Student: What surface does this minibinder cover on its target, a bacterial putative toxin-antitoxin system toxin component of the PIN family?

The target sequence is MKKNFKTPIVFFNASVIIAGFISVNGGSAKLLKYVKENKIKGVISEIIYDEVLRKSEKIGISPGEIKRKLFLIFENINKAPNEKLVQKFNNVVTDLGDSHVLASYIETKADFLVTLDKKHLLILTKKIKGLKIVSPKQLIERL

The starting binder is QIRTQEIDELKKLRRRLERRYRRVAREYAAGIDPEKQAELLAELKDLGDLLQMITEEIEEAEEMAALDQ

Backbone model:
Amino acid sequence: MKKNFKTPIVFFNASVIIAGFISVNGGSAKLLKYVKENKIKGVISEIIYDEVLRKSEKIGISPGEIKRKLFLIFENINKAPNEKLVQKFNNVVTDLGDSHVLASYIETKADFLVTLDKKHLLILTKKIKGLKIVSPKQLIERL
Amino acid sequence: QIRTQEIDELKKLRRRLERRYRRVAREYAAGIDPEKQAELLAELKDLGDLLQMITEEIEEAEEMAALDQ
Repeated sequence: MKKNFKTPIVFFNASVIIAGFISVNGGSAKLLKYVKENKIKGVISEIIYDEVLRKSEKIGISPGEIKRKLFLIFENINKAPNEKLVQKFNNVVTDLGDSHVLASYIETKADFLVTLDKKHLLILTKKIKGLKIVSPKQLIERL
Repeated sequence: QIRTQEIDELKKLRRRLERRYRRVAREYAAGIDPEKQAELLAELKDLGDLLQMITEEIEEAEEMAALDQ
């Protein structure tokens, strides 16, 4: 019992959720199972929710099934992040589509942001102190 | 083995999305409908993101399968 007396709060990027749907034995799927088991508290925003719906439908998962899976995993869906905070991150990111992810991560006060985006998000943990941006594998190792 | 079956399913999905990507890319390059250009570009971005993610998942699954040997 050396680990964590408080359940970590983890903000999920859309890529991790979708990877968990299609690769059931991978690290992303294991994290989604951990959310269901209350080993971590998973949080997402409305923007992530919509992205998961849009992209998962392209891989053949019906909208009803996607909504059901998300409802079973995520108790709460946070509103879109504050626009002023998003705009501050526009100066930091190389892909403007990532600004809302960072803003929501901060606003939800999540302990970690989990992502598969090596090029744009994971690299930021080395550039900006205080951001705990991890891959699924890295997060599992810390739990 | 479950990992081999999962890898095959992921590769099948990737091939399907690659075909769709090429089809959408051709329509975008043709430029036939200006109102659809933004929609086609957004779909190419989504498909590209999915293809990158699936490729990484296949690589991870193949690494895990190799470690089991």

Tutor: It covers a mostly helical patch where the target's nonpolar I18, A19, I22 and I59 lie beside its positively charged R54, K55 and K58, with a loop from S23 to G26 at the edge. Two binder helices lie across it. All structures and binding outcomes here are predicted from modeled complexes, not measured.

Student: What happens with the binder mutations D8→A and E18→Q?

Tutor: They are predicted to be tolerated, leaving binding about the same. Neither first-helix position makes steady contact with the target before or after. The starting binder remains the best design so far.

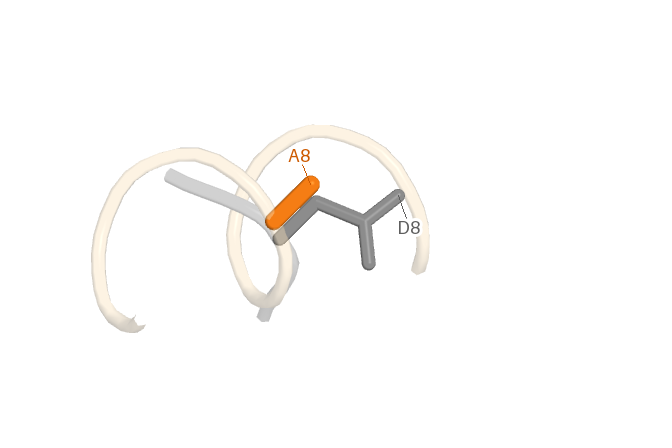
D8→A, with the old side chain gray and the new one orange; target residues, blue in close-ups, are too distant to appear here. Here and below, any dashes link polar atoms that lie close in one sampled model; the discussion ignores those that don't recur across predictions.

Student: And L10→F with R16→M?

Tutor: This first-helix pair is predicted to impair binding. L10 rests against target I22, and the larger phenylalanine also reaches S23, while position 16 goes from grazing target I59 to grazing K58. Binder E6 shifts its packing from target S23 to N25, and binder I54 loses target I22, so the ring may crowd its neighbors.

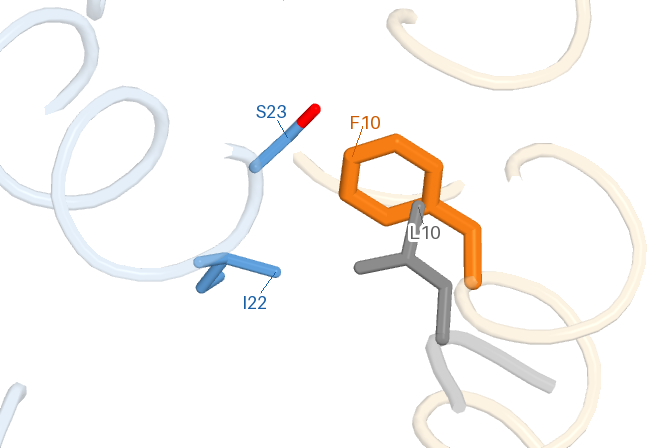
L10→F beside target I22 and S23.

Student: What about L10→K, L47→R, L50→P and E60→K?

Tutor: They are predicted to be severely damaging. The three leucines originally touch target I18, I22, K55, K58 and I59 between them, but this variant cannot be placed reliably. Proline probably disrupts the second helix, and added positive charges may suit this surface poorly.

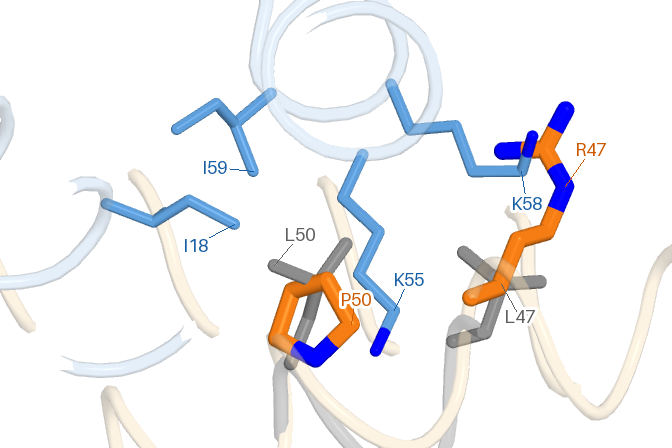
L50→P and L47→R, overlaid on the earlier design's pose, with target I18, K55, K58 and I59.

Student: How do L10→F, L47→P, D49→P and E57→L fare?

Tutor: The prediction is a greatly destabilized complex, with no dependable binding arrangement. Replacing D49 removes the charge that pairs with target K55. Two nearby prolines, unable to donate backbone hydrogen bonds, could also distort the second helix.

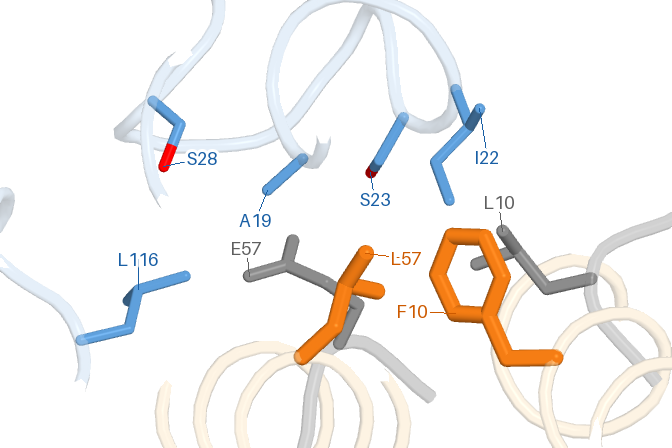
E57→L and L10→F with target A19, I22, S23, S28 and L116.

Student: Suppose the mutations are L13→F and D46→W?

Tutor: Binding is predicted to be strongly impaired. L13 lies against target I22 and I59, while D46, on the second helix, forms salt bridges with target R54 and K58. The new contacts are uncertain, but lost charge and added bulk are both plausible causes.

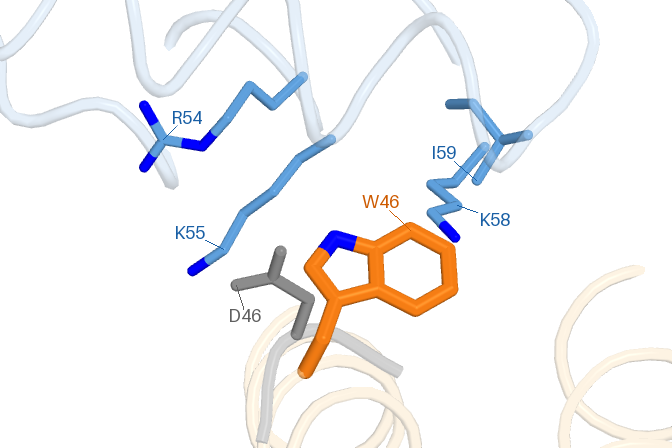
D46→W with target R54, K55, K58 and I59.

Student: What do R20→D and L50→F do?

Tutor: They are predicted to destabilize the complex greatly. R20 only brushes target K58, whereas L50 nestles among target I18, K55, K58 and I59. A rigid ring may not fit there, though the variant has no trustworthy placement to confirm this.

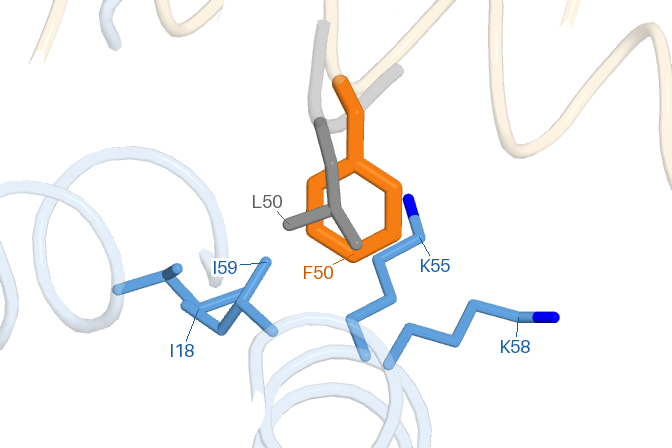
L50→F among target I18, K55, K58 and I59.

Student: And L17→R, R20→M, E43→Q and D46→N?

Tutor: This combination is predicted to be very damaging, and its position on the target is unresolved. A charged residue replaces the leucine touching target I59, and two acids beside target K58 become neutral. Asparagine resembles aspartate in shape but cannot form its salt bridges, which may contribute.

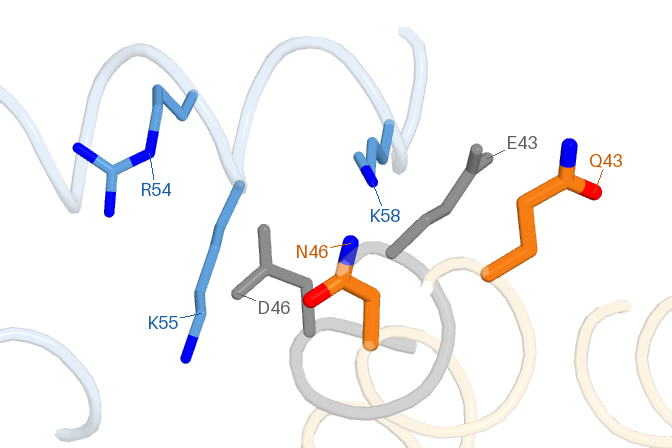
D46→N and E43→Q near target R54, K55 and K58.

Student: What follows from I2→K, E6→G, M53→A and E57→D?

Tutor: Predicted binding is heavily impaired. Glycine loses E6's hydrogen bond to target S23. M53 spans target S15, I18, A19 and I22, whereas alanine scarcely reaches S15, and the shorter D57 keeps target A19 but loses S23. Together, the smaller side chains seem to leave this patch underfilled.

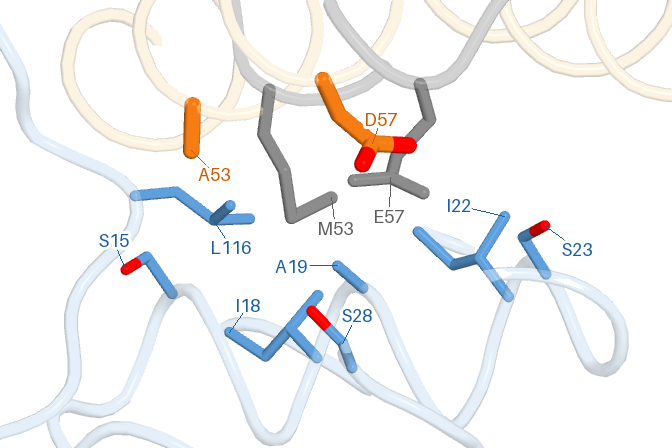
M53→A and E57→D with target S15, I18, A19, I22, S23, S28 and L116.

Student: How about I2→Y, R20→E, D46→Q and L50→M?

Tutor: These are predicted to be highly damaging. Q46 lacks the salt bridges to target R54 and K58, and M50 keeps target K55 and I59 but loses I18 and K58. Binder L13 and I54 also come away from target I22. A new salt bridge from binder E43 to target K58 apparently cannot compensate.

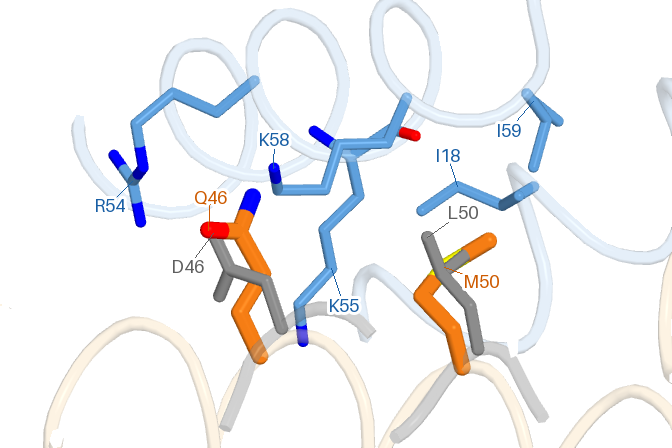
L50→M and D46→Q with target I18, R54, K55, K58 and I59.

Student: What happens with R3→Y and E56→Q?

Tutor: The pair is predicted to improve binding and becomes the best design so far. Near the start of the first helix, R3 has no steady partner, but tyrosine lies against target N25, and binder E6 gains a hydrogen bond to that residue's backbone. On the second helix, Q56 turns a glancing contact with target L116 into a backbone hydrogen bond, perhaps because its amide can donate one where glutamate cannot. Either mutation could be responsible, and both carry forward.

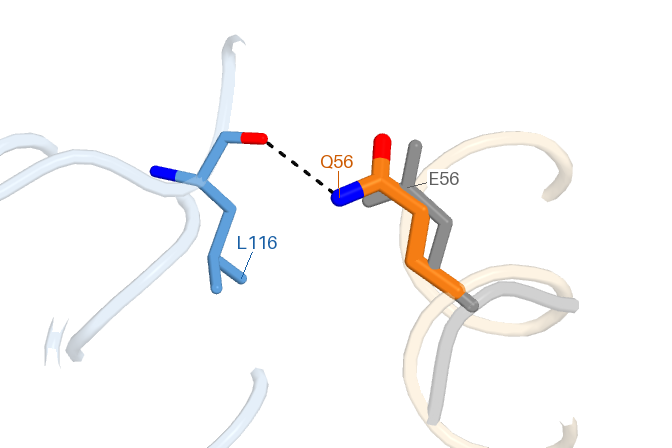
E56→Q beside target L116.

Student: On that design, what do R16→V and D46→W do?

Tutor: They are predicted to destabilize the complex severely, leaving no reliable fit. In the best design so far, R16 hydrogen-bonds to the backbone of target I59, which valine's side chain cannot do. Tryptophan again removes the charge facing target R54 and K58.

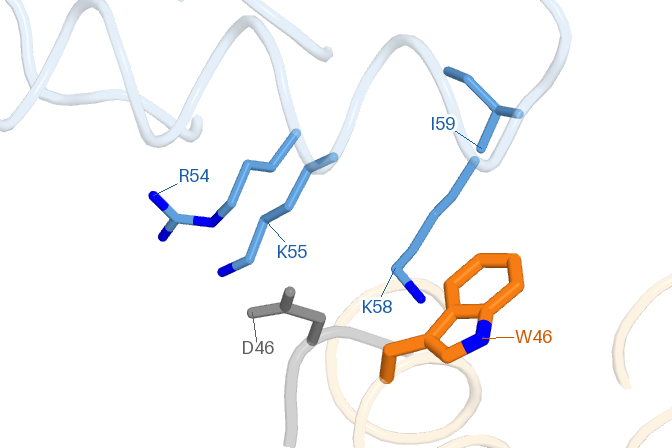
D46→W beside target R54, K55, K58 and I59.

Student: And I54→Q with E57→H?

Tutor: That second-helix variant is predicted to be damaging. Q54 only skims target I22, where isoleucine sits firmly. H57 touches target A19 and I22 but gives up the hydrogen bond to S23, and binder M53 loses target I22. Poorer nonpolar cover of that residue may be the cost.

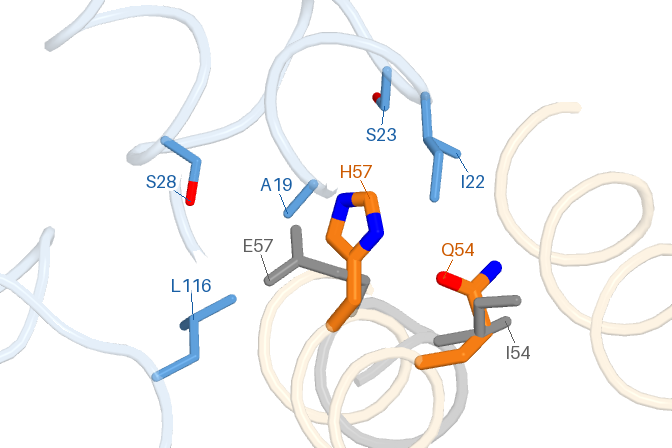
E57→H and I54→Q with target A19, I22, S23, S28 and L116.

Student: What about E6→Q, L10→N, L50→A and E60→N?

Tutor: They are predicted to impair binding greatly, and the new contacts cannot be assigned. Glutamine may disturb E6's hydrogen bonds to target S23, V24 and N25. Polar N10 and small A50 probably also cover the target's isoleucines less well than the leucines do.

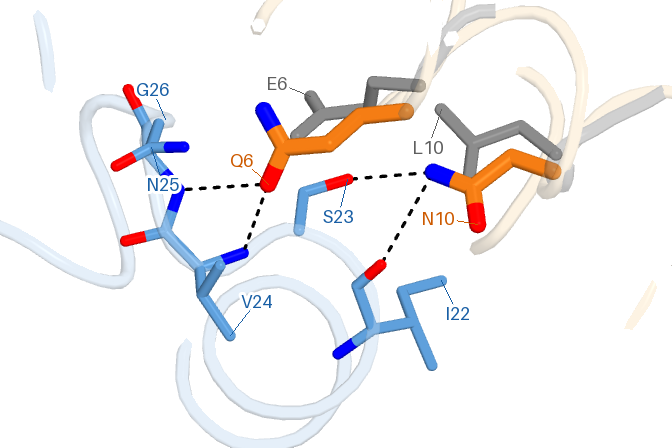
E6→Q and L10→N with target I22, S23, V24, N25 and G26.

Student: How do L17→T, L41→A, M53→I and E57→Q fare?

Tutor: Together they are predicted to be advantageous, and all four carry forward in the new best design so far. I53 keeps target I18 and A19 while trading I22 for S15. Q57 picks up target I22 and still touches A19 and S23, though without the hydrogen bond. T17 retreats to a light touch on target I59, and position 41 stays off the interface. Binder R20 and E60 gain hydrogen bonds to the backbones of target K58 and G27, respectively. The helices may settle more favorably, but no single mutation can take the credit.

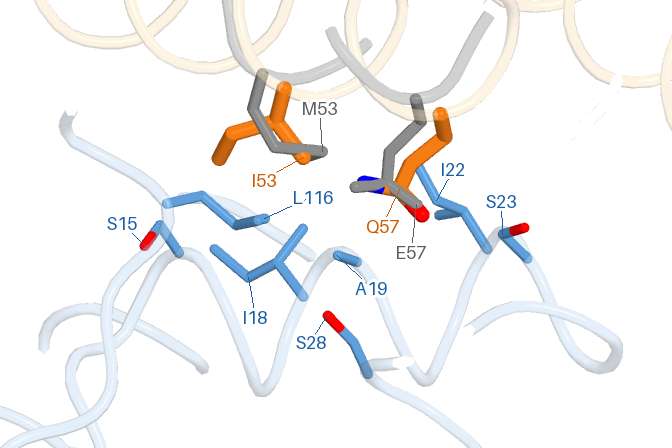
M53→I and E57→Q with target S15, I18, A19, I22, S23, S28 and L116.

Student: From there, what about L13→R and D46→L?

Tutor: The complex is predicted to be destabilized. R13 retains contact with target I22 and I59 and adds a hydrogen bond to the latter's backbone. L46 lies against target R54, K55 and K58 but forms no salt bridges. That loss may outweigh the gains, even though binder E43 now pairs with target K58.

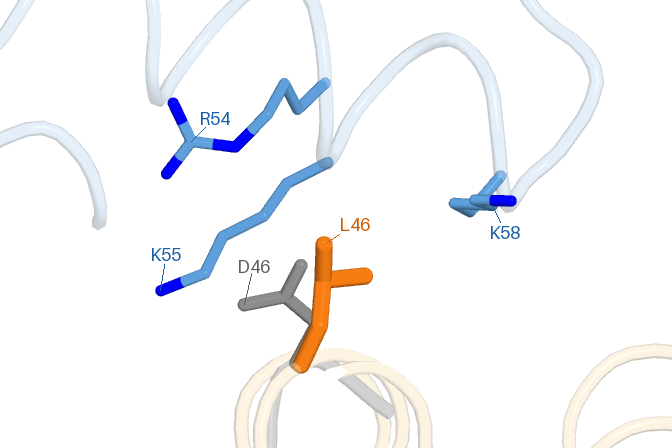
D46→L with target R54, K55 and K58.

Student: And Y3→L, L10→Q, I53→M and E60→N?

Tutor: This variant is predicted to be strongly damaging. L3 loses target N25, Q10 hardly reaches target I22, and N60 leaves target G26 and G27. Binder E6 also loses its backbone hydrogen bonds to target V24 and N25. M53 regains its earlier contacts with target I18, A19 and I22, so the looser hold around the loop seems the likelier cause.

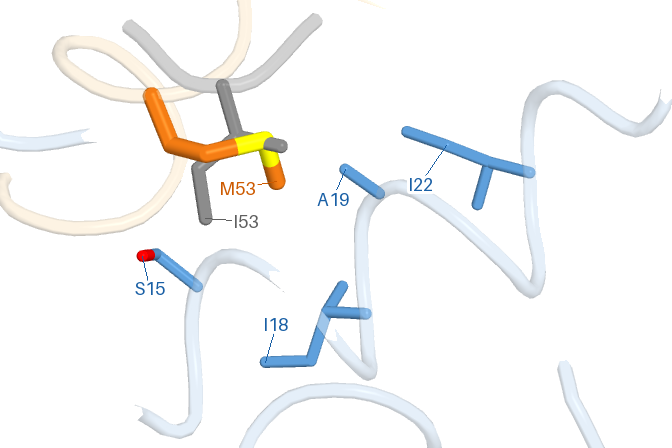
I53→M with target S15, I18, A19 and I22.

Student: Which design is best overall?

Tutor: The one carrying R3→Y, L17→T, L41→A, M53→I, E56→Q and E57→Q. It is predicted to bind far better than the starting binder, with a confidently modeled interface.

Its sequence is QIYTQEIDELKKLRRRTERRYRRVAREYAAGIDPEKQAELAAELKDLGDLLQIITQQIEEAEEMAALDQ

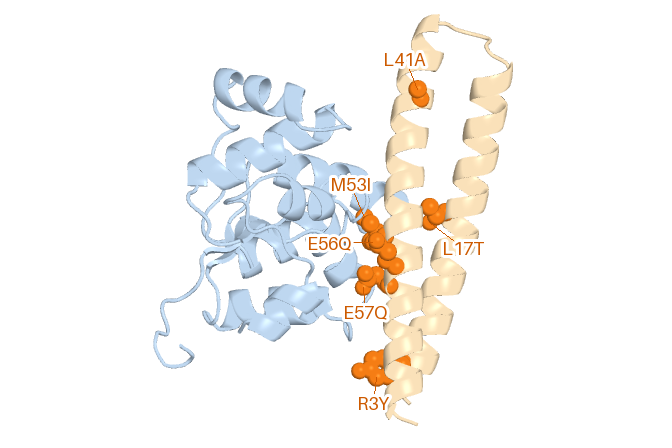
The whole final complex, with the target pale blue, the binder pale orange and side chains that differ from the start as orange spheres.

Student: So what does this target want from a binder?

Tutor: The predictions favor an aliphatic center, with binder L10, L13, L50, I53 and I54 covering target I18, A19, I22 and I59. Beside it they favor complementary charges: binder D46 against target R54 and K58, supported by binder D49 at target K55 and binder K45 at target D95. Around the rim, they favor the binder's aromatic Y3 and polar E6, Q57 and E60 along target S23 to G27, with binder Q56 hydrogen-bonding to the backbone of target L116.

Because the mutations come in groups, individual preferences remain inferences. Still, the predictions argue against prolines in the second helix, removing the negative charge at binder position 46, replacing the leucines at 10 and 50, and trimming the side chains that reach the target's loop.